# Mutating a helical minibinder against receptor-type tyrosine-protein phosphatase S

An exposed leucine stood out on a strand of the target, a fibronectin type-III domain of human receptor-type tyrosine-protein phosphatase S. It shared the sheet with other hydrophobic side chains, an arginine and a pair of glutamines. The starting design, a 64-residue minibinder, laid two helices across this surface.

Target sequence: APRNVQARMLSATTMIVQWEEPVEPNGLIRGYRVYYTMEPEHPVGNWQKHNVDDSLLTTVGSLLEDETYTVRVLAFTSVGDGPLSDPIQVKTQQG

Starting binder: SHHFSAEDMTEEERRRRLRILIRMLRNVRKFLRRYLANGGDDPEIIRNLRRYIRDLEEEIRALQ

The predicted pose of the binder on its target:
Amino acid sequence: APRNVQARMLSATTMIVQWEEPVEPNGLIRGYRVYYTMEPEHPVGNWQKHNVDDSLLTTVGSLLEDETYTVRVLAFTSVGDGPLSDPIQVKTQQG
Amino acid sequence: SHHFSAEDMTEEERRRRLRILIRMLRNVRKFLRRYLANGGDDPEIIRNLRRYIRDLEEEIRALQ
Repeated sequence: APRNVQARMLSATTMIVQWEEPVEPNGLIRGYRVYYTMEPEHPVGNWQKHNVDDSLLTTVGSLLEDETYTVRVLAFTSVGDGPLSDPIQVKTQQG
Repeated sequence: SHHFSAEDMTEEERRRRLRILIRMLRNVRKFLRRYLANGGDDPEIIRNLRRYIRDLEEEIRALQ
């Protein structure tokens, strides 16, 4: 799984998310997928998703203000998706 | 605090931390450059990205 996932607000509705590569990927990493939700009790298949290519950093916009988002990241390879990172939480600001 | 972070690390841990920070700084600088080139003009976003860059630069300096 991607390591050291961190998220930081850039505005009331946009966060920047960074991580580190998995220690032992099971194939050539083609990119990453960021999963995020206000409802972490729901299956991750229902979470919002953001694909990222060849980078360890992205932004996610259009977030709702004054909410708590849960974030997880996986790497995907030519073979398939790797495991999801441990969840982190970030609280959006009221602008 | 700062003494524990910088002086208690092994040389191997310090080098690894530096490589990670340098990569993060490059990525954030590249992102800010691209954001501006694509017409990004949100002053809060620009301010927070510049602050993030400054924080990374300071951490790198402390470990060098």

Binder helix 1 ran past target E20, Q18, L57 and T59, while helix 2 covered the exposed leucine, L10, along with target S11, R8 and I16. All structures and binding outcomes here were estimated by computation, and none was measured.

## 1. N48->G

In helix 2, binder N48 rested against target L10 and hydrogen-bonded to its backbone. Replacing it with glycine gave a predicted gain, and the mutant became the best design so far.

G48 only grazed L10, but binder I45 now reached target T14. Removing the side chain may have let the helix settle against the sheet, outweighing the lost hydrogen bond.

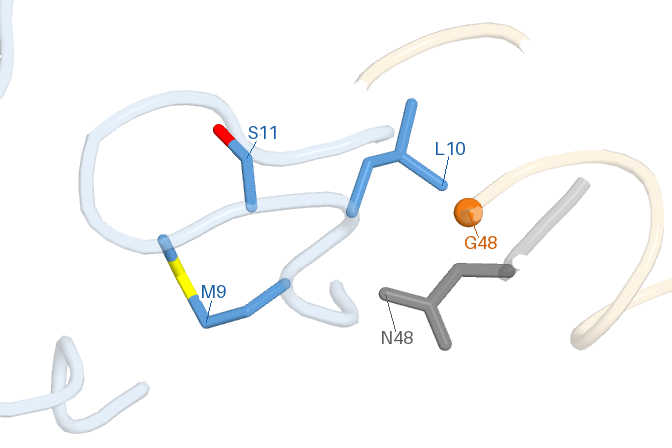
N48->G near target M9, L10 and S11, with the old side chain in gray, the new residue in orange and target residues in blue. Throughout, dashed lines are the polar contacts of just the one model drawn; the discussion ignores those that don't recur across predictions.

## 2. F31->L

The ring of binder F31, in helix 1, lay against target L57 and T59. With leucine there, predicted affinity fell, and F31 was kept.

L31 touched target I16 and L57 but gave up T59, while binder I20 gained contact with target E20. The smaller, branched side chain probably covered this patch less well than a flat ring.

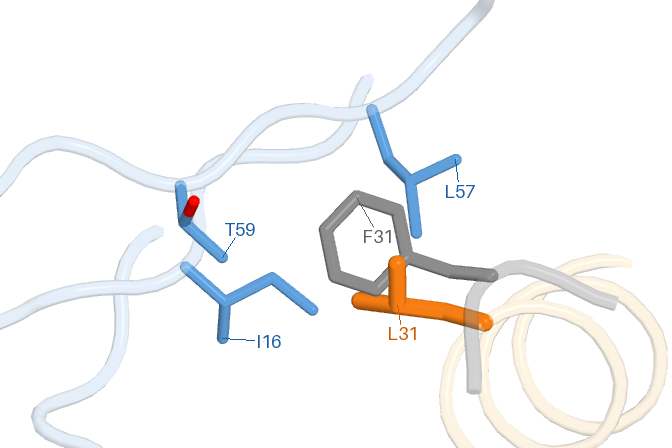
F31->L with target I16, L57 and T59.

## 3. M24->N and Y52->F

Binder M24, in helix 1, contacted target Q6 and Q18. Binder Y52, in helix 2, leaned on target R8 and I16 and hydrogen-bonded to Q18. The double mutant was a far poorer predicted binder and was dropped.

It could not be placed reliably on the target. Shortening the methionine or removing the tyrosine hydroxyl could each have been responsible.

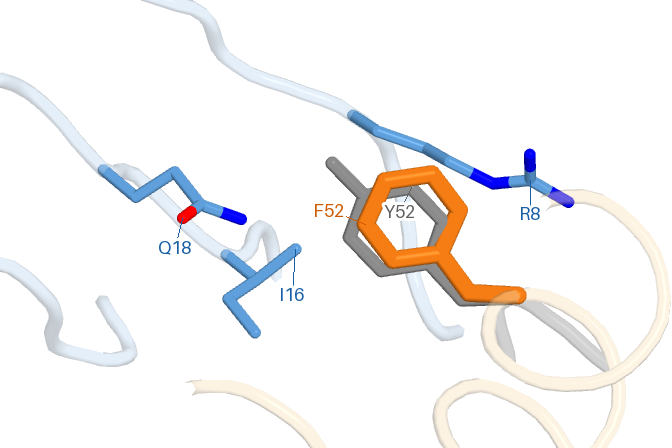
Y52->F, overlaid on the earlier design's pose, with target R8, I16 and Q18.

## 4. R23->K

Binder R23, in helix 1, made only glancing contact with target E20. Predicted binding was essentially unchanged by lysine, so R23 stayed.

K23 sat against E20. Both side chains offer a positive charge near this acidic loop residue, which may explain their similar performance.

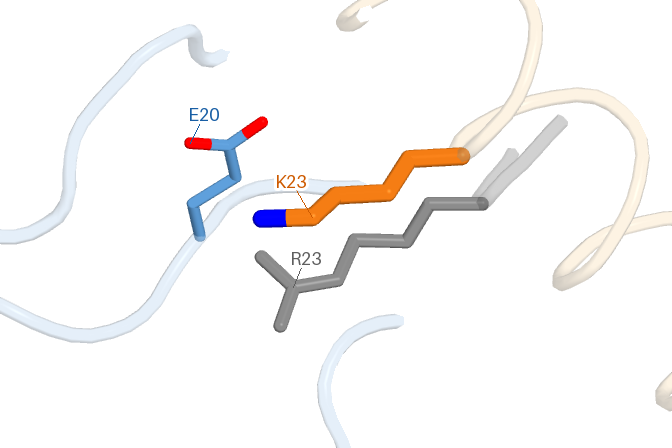
R23->K beside target E20.

## 5. E44->K

This mutation reversed the charge of binder E44, which met target S11 from helix 2. Predicted affinity held about level, and the lysine was not carried forward.

K44 just brushed target L10 and S11. The sign of the charge seemed to matter little at this edge of the site.

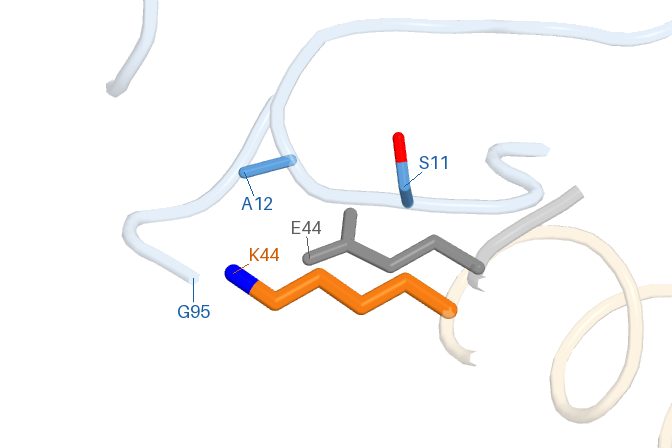
E44->K with target S11, A12 and G95.

## 6. I20->K and L49->M

Binder I20, in helix 1, skimmed target N4 and E20, while binder L49, in helix 2, pressed on target L10. Together the mutations were predicted to destabilize the complex, and neither was kept.

K20 lay against target N4 and Q6, and M49 reached target I16 as well as L10. These added contacts did not explain the loss, which could not be assigned to either mutation.

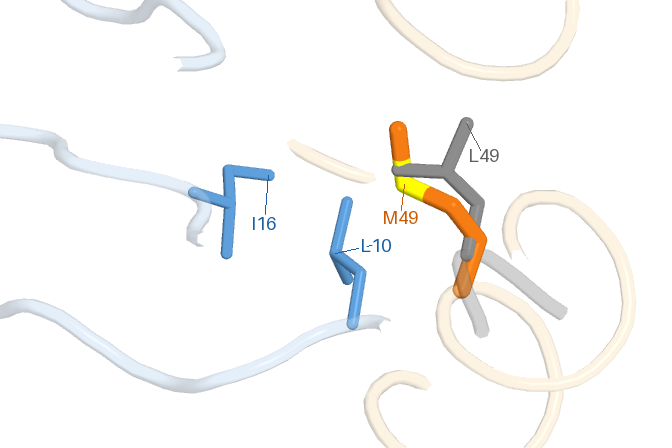
L49->M with target L10 and I16.

## 7. F31->M

Methionine replaced the binder ring that covered target L57 and T59. Predicted binding was reduced, leaving the best design so far as it was.

No dependable bound arrangement emerged. Since leucine had also fallen short, the patch appeared to favor the breadth and rigidity of a ring over hydrophobicity alone.

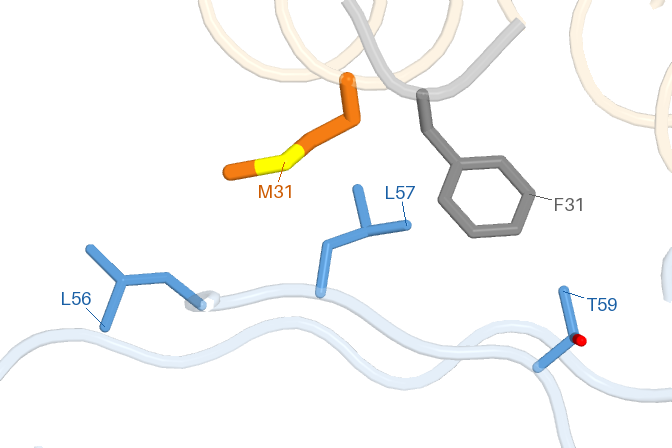
F31->M near target L56, L57 and T59.

## 8. R17->W and I20->V

Both helix 1 residues were only loosely engaged, binder R17 with target Q6 and binder I20 with target N4 and E20. Predicted affinity rose sharply, and both mutations entered the best design so far.

W17 settled against N4, and V20 against E20. A broad indole next to a compact valine may have fitted these loop residues more closely, although the contribution of each was not isolated.

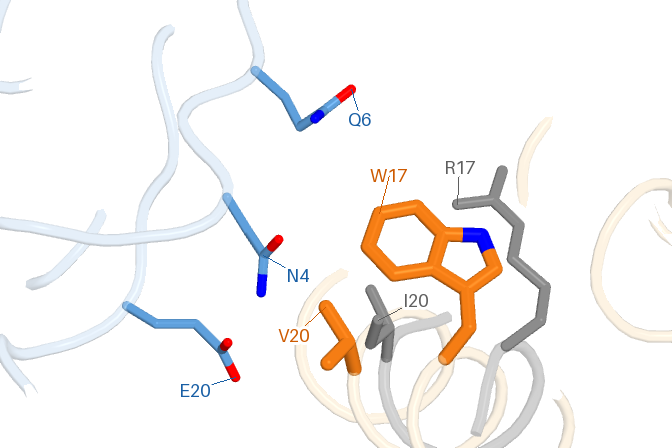
R17->W and I20->V with target N4, Q6 and E20.

## 9. S5->P

Binder S5 lay in a loop near the N terminus, with no persistent target contact. Proline brought no appreciable predicted gain or loss, and serine was retained.

P5 was equally detached, so stiffening this loop probably had little bearing on the interface.

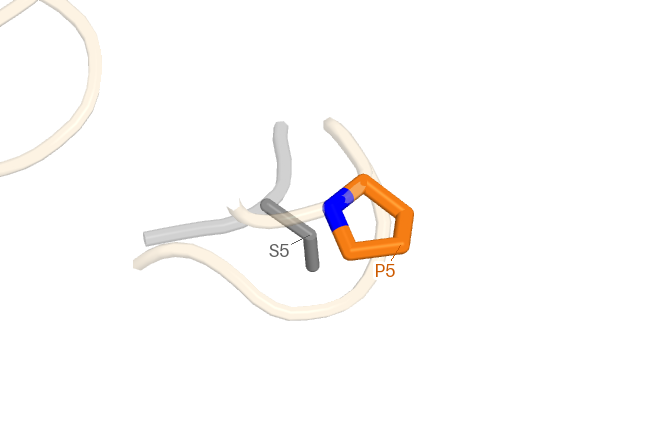
S5->P, with no target residue close enough to be drawn.

## 10. E44->L

Leucine took the place of binder E44, which still rested on target S11. The mutant was a poorer predicted binder and was set aside.

L44 scarcely reached target L10 and S11, and binder W17 lost its contact with target N4. Since lysine had been tolerated, this rim position may suit a long, polar side chain better than a hydrophobic one with little to bury against.

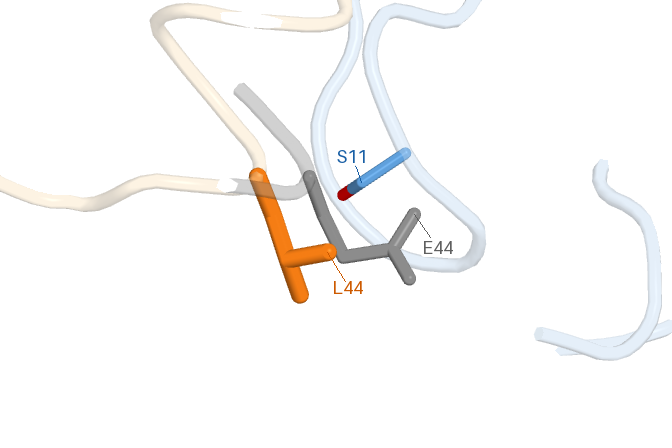
E44->L beside target S11.

## 11. V20->A

Binder V20, which sat against target E20, was trimmed to alanine. The result was a predicted loss, so valine stayed.

A20 made only faint contact with target N4 and E20. A lone methyl group was probably too short to fill the space between the helix and the target loop.

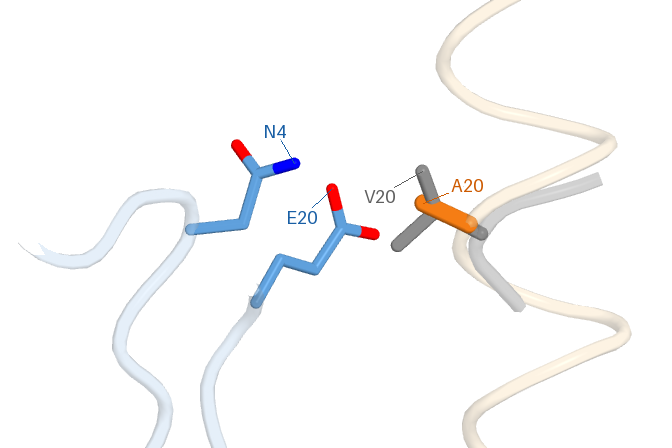
V20->A with target N4 and E20.

## 12. R23->S and R51->K

In the best design so far, binder R23 formed a salt bridge with target E20, and binder R51, in helix 2, hydrogen-bonded to the backbone of target M9. Predicted affinity dropped when both were replaced, and the arginines were retained.

S23 had no lasting target contact, K51 put its positive charge near target R8, and binder W17 came away from target N4. Lost polar interactions and charge repulsion were both plausible causes, but the mutations' effects could not be separated.

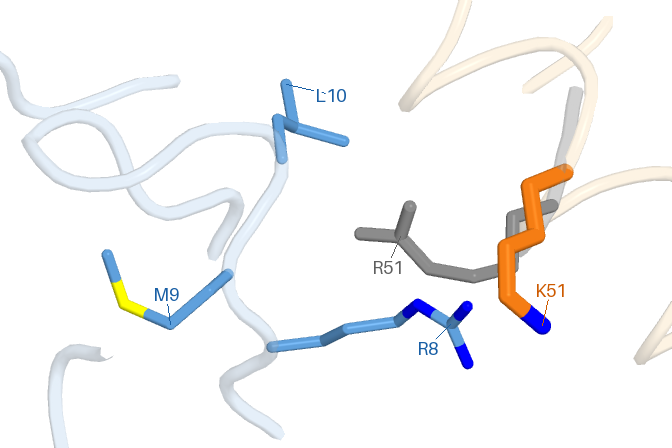
R51->K with target R8, M9 and L10.

## 13. Y52->D

Aspartate replaced binder Y52, which spanned target R8 and I16 and hydrogen-bonded to target Q18. This mutation was predicted to destabilize the complex severely and was discarded.

The mutant's position on the target was uncertain. Although aspartate could in principle pair with R8, it was probably too short to reach Q18 and too polar to cover I16.

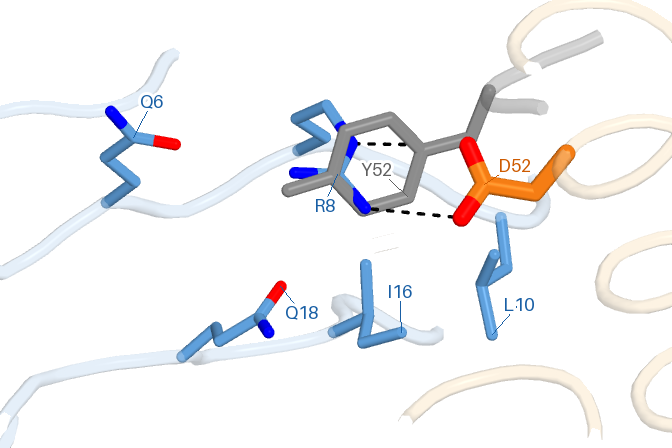
Y52->D among target Q6, R8, L10, I16 and Q18.

## 14. M24->I

Binder M24 by now stretched across target N4, Q6 and Q18. With isoleucine, predicted binding was greatly reduced, and the mutant was not kept.

I24 held only Q18. Binder W17 also lost target N4, binder V20 lost target E20, and binder I45 lost target L10. A shorter side chain that branches next to the backbone may have shifted the seating of both helices.

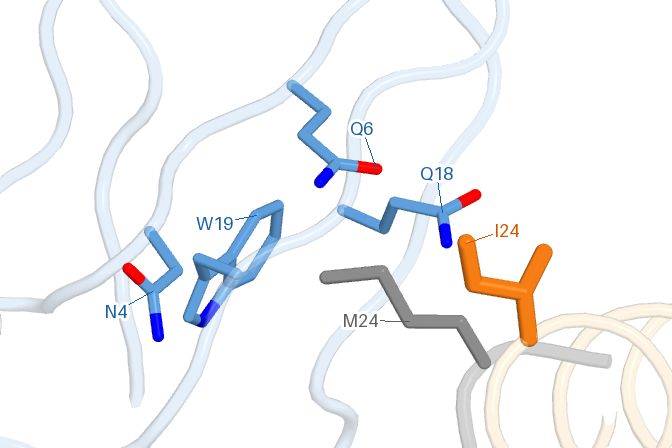
M24->I with target N4, Q6, Q18 and W19.

## 15. W17->R and V28->A

Binder W17, which lay on target N4, reverted to arginine, and alanine replaced binder V28, a helix 1 residue in light contact with target Q18 and L57. A large predicted loss followed, and neither mutation was carried forward.

R17 found no stable partner, and A28 only grazed L57. Binder F31 picked up target T58, while binder I45 lost target L10. The result was consistent with a useful role for tryptophan, but shrinking V28 could also have disturbed the fit.

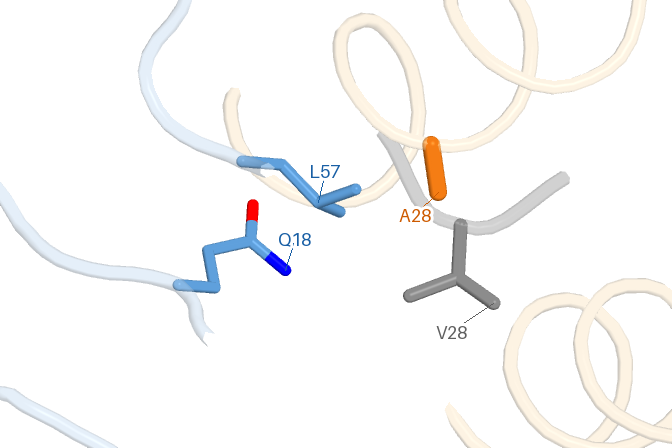
V28->A with target Q18 and L57.

## 16. M24->F

Phenylalanine was substituted for binder M24, over target N4, Q6 and Q18. Predicted binding improved, making this mutant the best design so far.

F24 kept those contacts, extended to target W19 and E20, and made a backbone hydrogen bond to Q18. New hydrogen bonds joined binder N27 to target Q18 and binder Y52 to target Q6, although binder D55 lost its salt bridge with target R8. The flat ring probably covered this surface more fully than methionine or the shorter residues tried here.

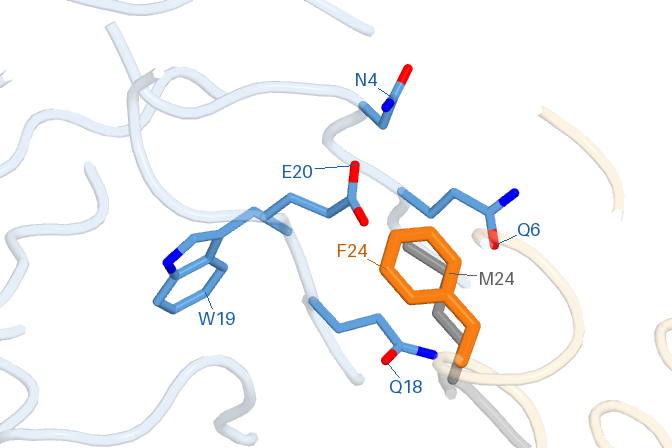
M24->F with target N4, Q6, Q18, W19 and E20.

## 17. L56->S

Binder L56, in helix 2, had only a marginal contact with target Q6. Serine made the design a poorer predicted binder, so leucine remained.

S56 did not engage the target. Binder W17 gained contact with Q6, but the hydrogen bonds from binder N27 to target Q18 and from binder Y52 to Q6 disappeared. The leucine may have acted indirectly, supporting the helices that position those residues.

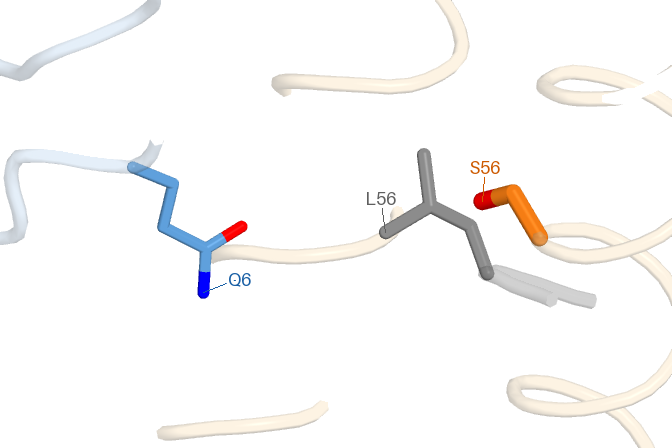
L56->S near target Q6.

## 18. L49->K

Lysine replaced binder L49, a hydrophobic partner of target L10. Predicted affinity fell steeply, and the mutation was rejected.

No trustworthy model of the complex was obtained. Burying a charge against L10 would likely be costly, and it might also have disrupted packing between the binder's helices.

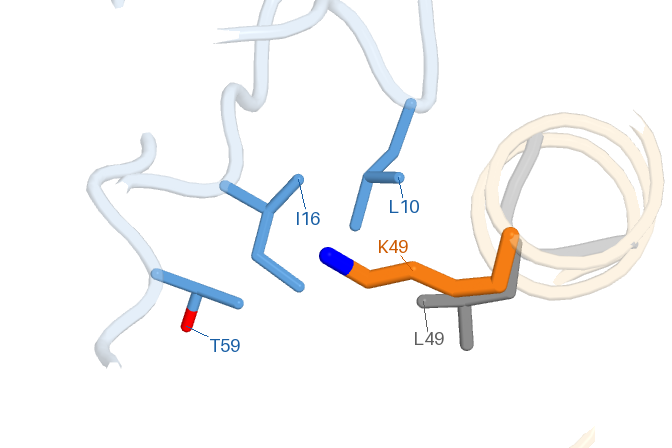
L49->K, overlaid on the earlier design's pose, with target L10, I16 and T59.

## The final design and what the target favors

The best design overall was mutant 16, which carried R17->W, I20->V, M24->F and N48->G. It was a far better predicted binder than the starting design, and its interface was modelled with confidence.

Final binder: SHHFSAEDMTEEERRRWLRVLIRFLRNVRKFLRRYLANGGDDPEIIRGLRRYIRDLEEEIRALQ

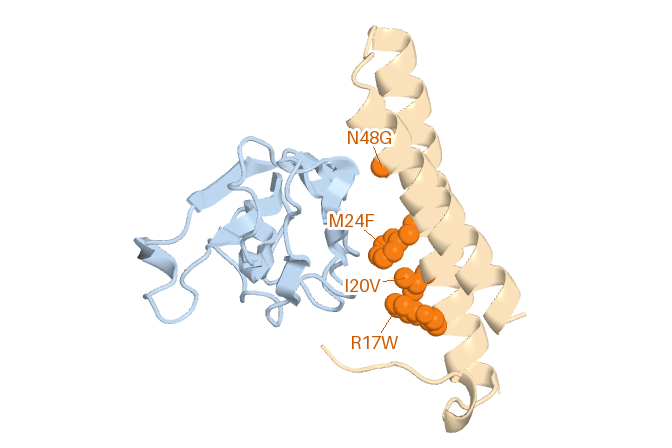
The whole final complex, with the target in pale blue, the binder in pale orange and side chains that differ from the start as orange spheres.

Along binder helix 1, the predictions favored aromatic rings: F24 over target N4, Q6 and Q18 through E20, and F31 over target L57 and T59. They also favored the pairing of a large W17 with a compact V20 against target N4 and E20. Polar binder N27 supplied a hydrogen bond to target Q18, though it was never varied.

On helix 2, they favored hydrophobic side chains around target L10, supplied by binder I45 and L49, with glycine leaving room at position 48. Binder Y52 offered a ring for target R8 and I16 and hydrogen bonds for target Q6 and Q18. Binder position 44 accepted either charge.

The predictions argued against aliphatic replacements at binder position 31, isoleucine at 24, alanine at 20, leucine at 44, serine at 56, lysine at 49, aspartate at 52, and replacing R23 and R51 together. Overall, they favored broad, close-fitting side chains over the sheet, even across its polar residues, with charges left at the rim.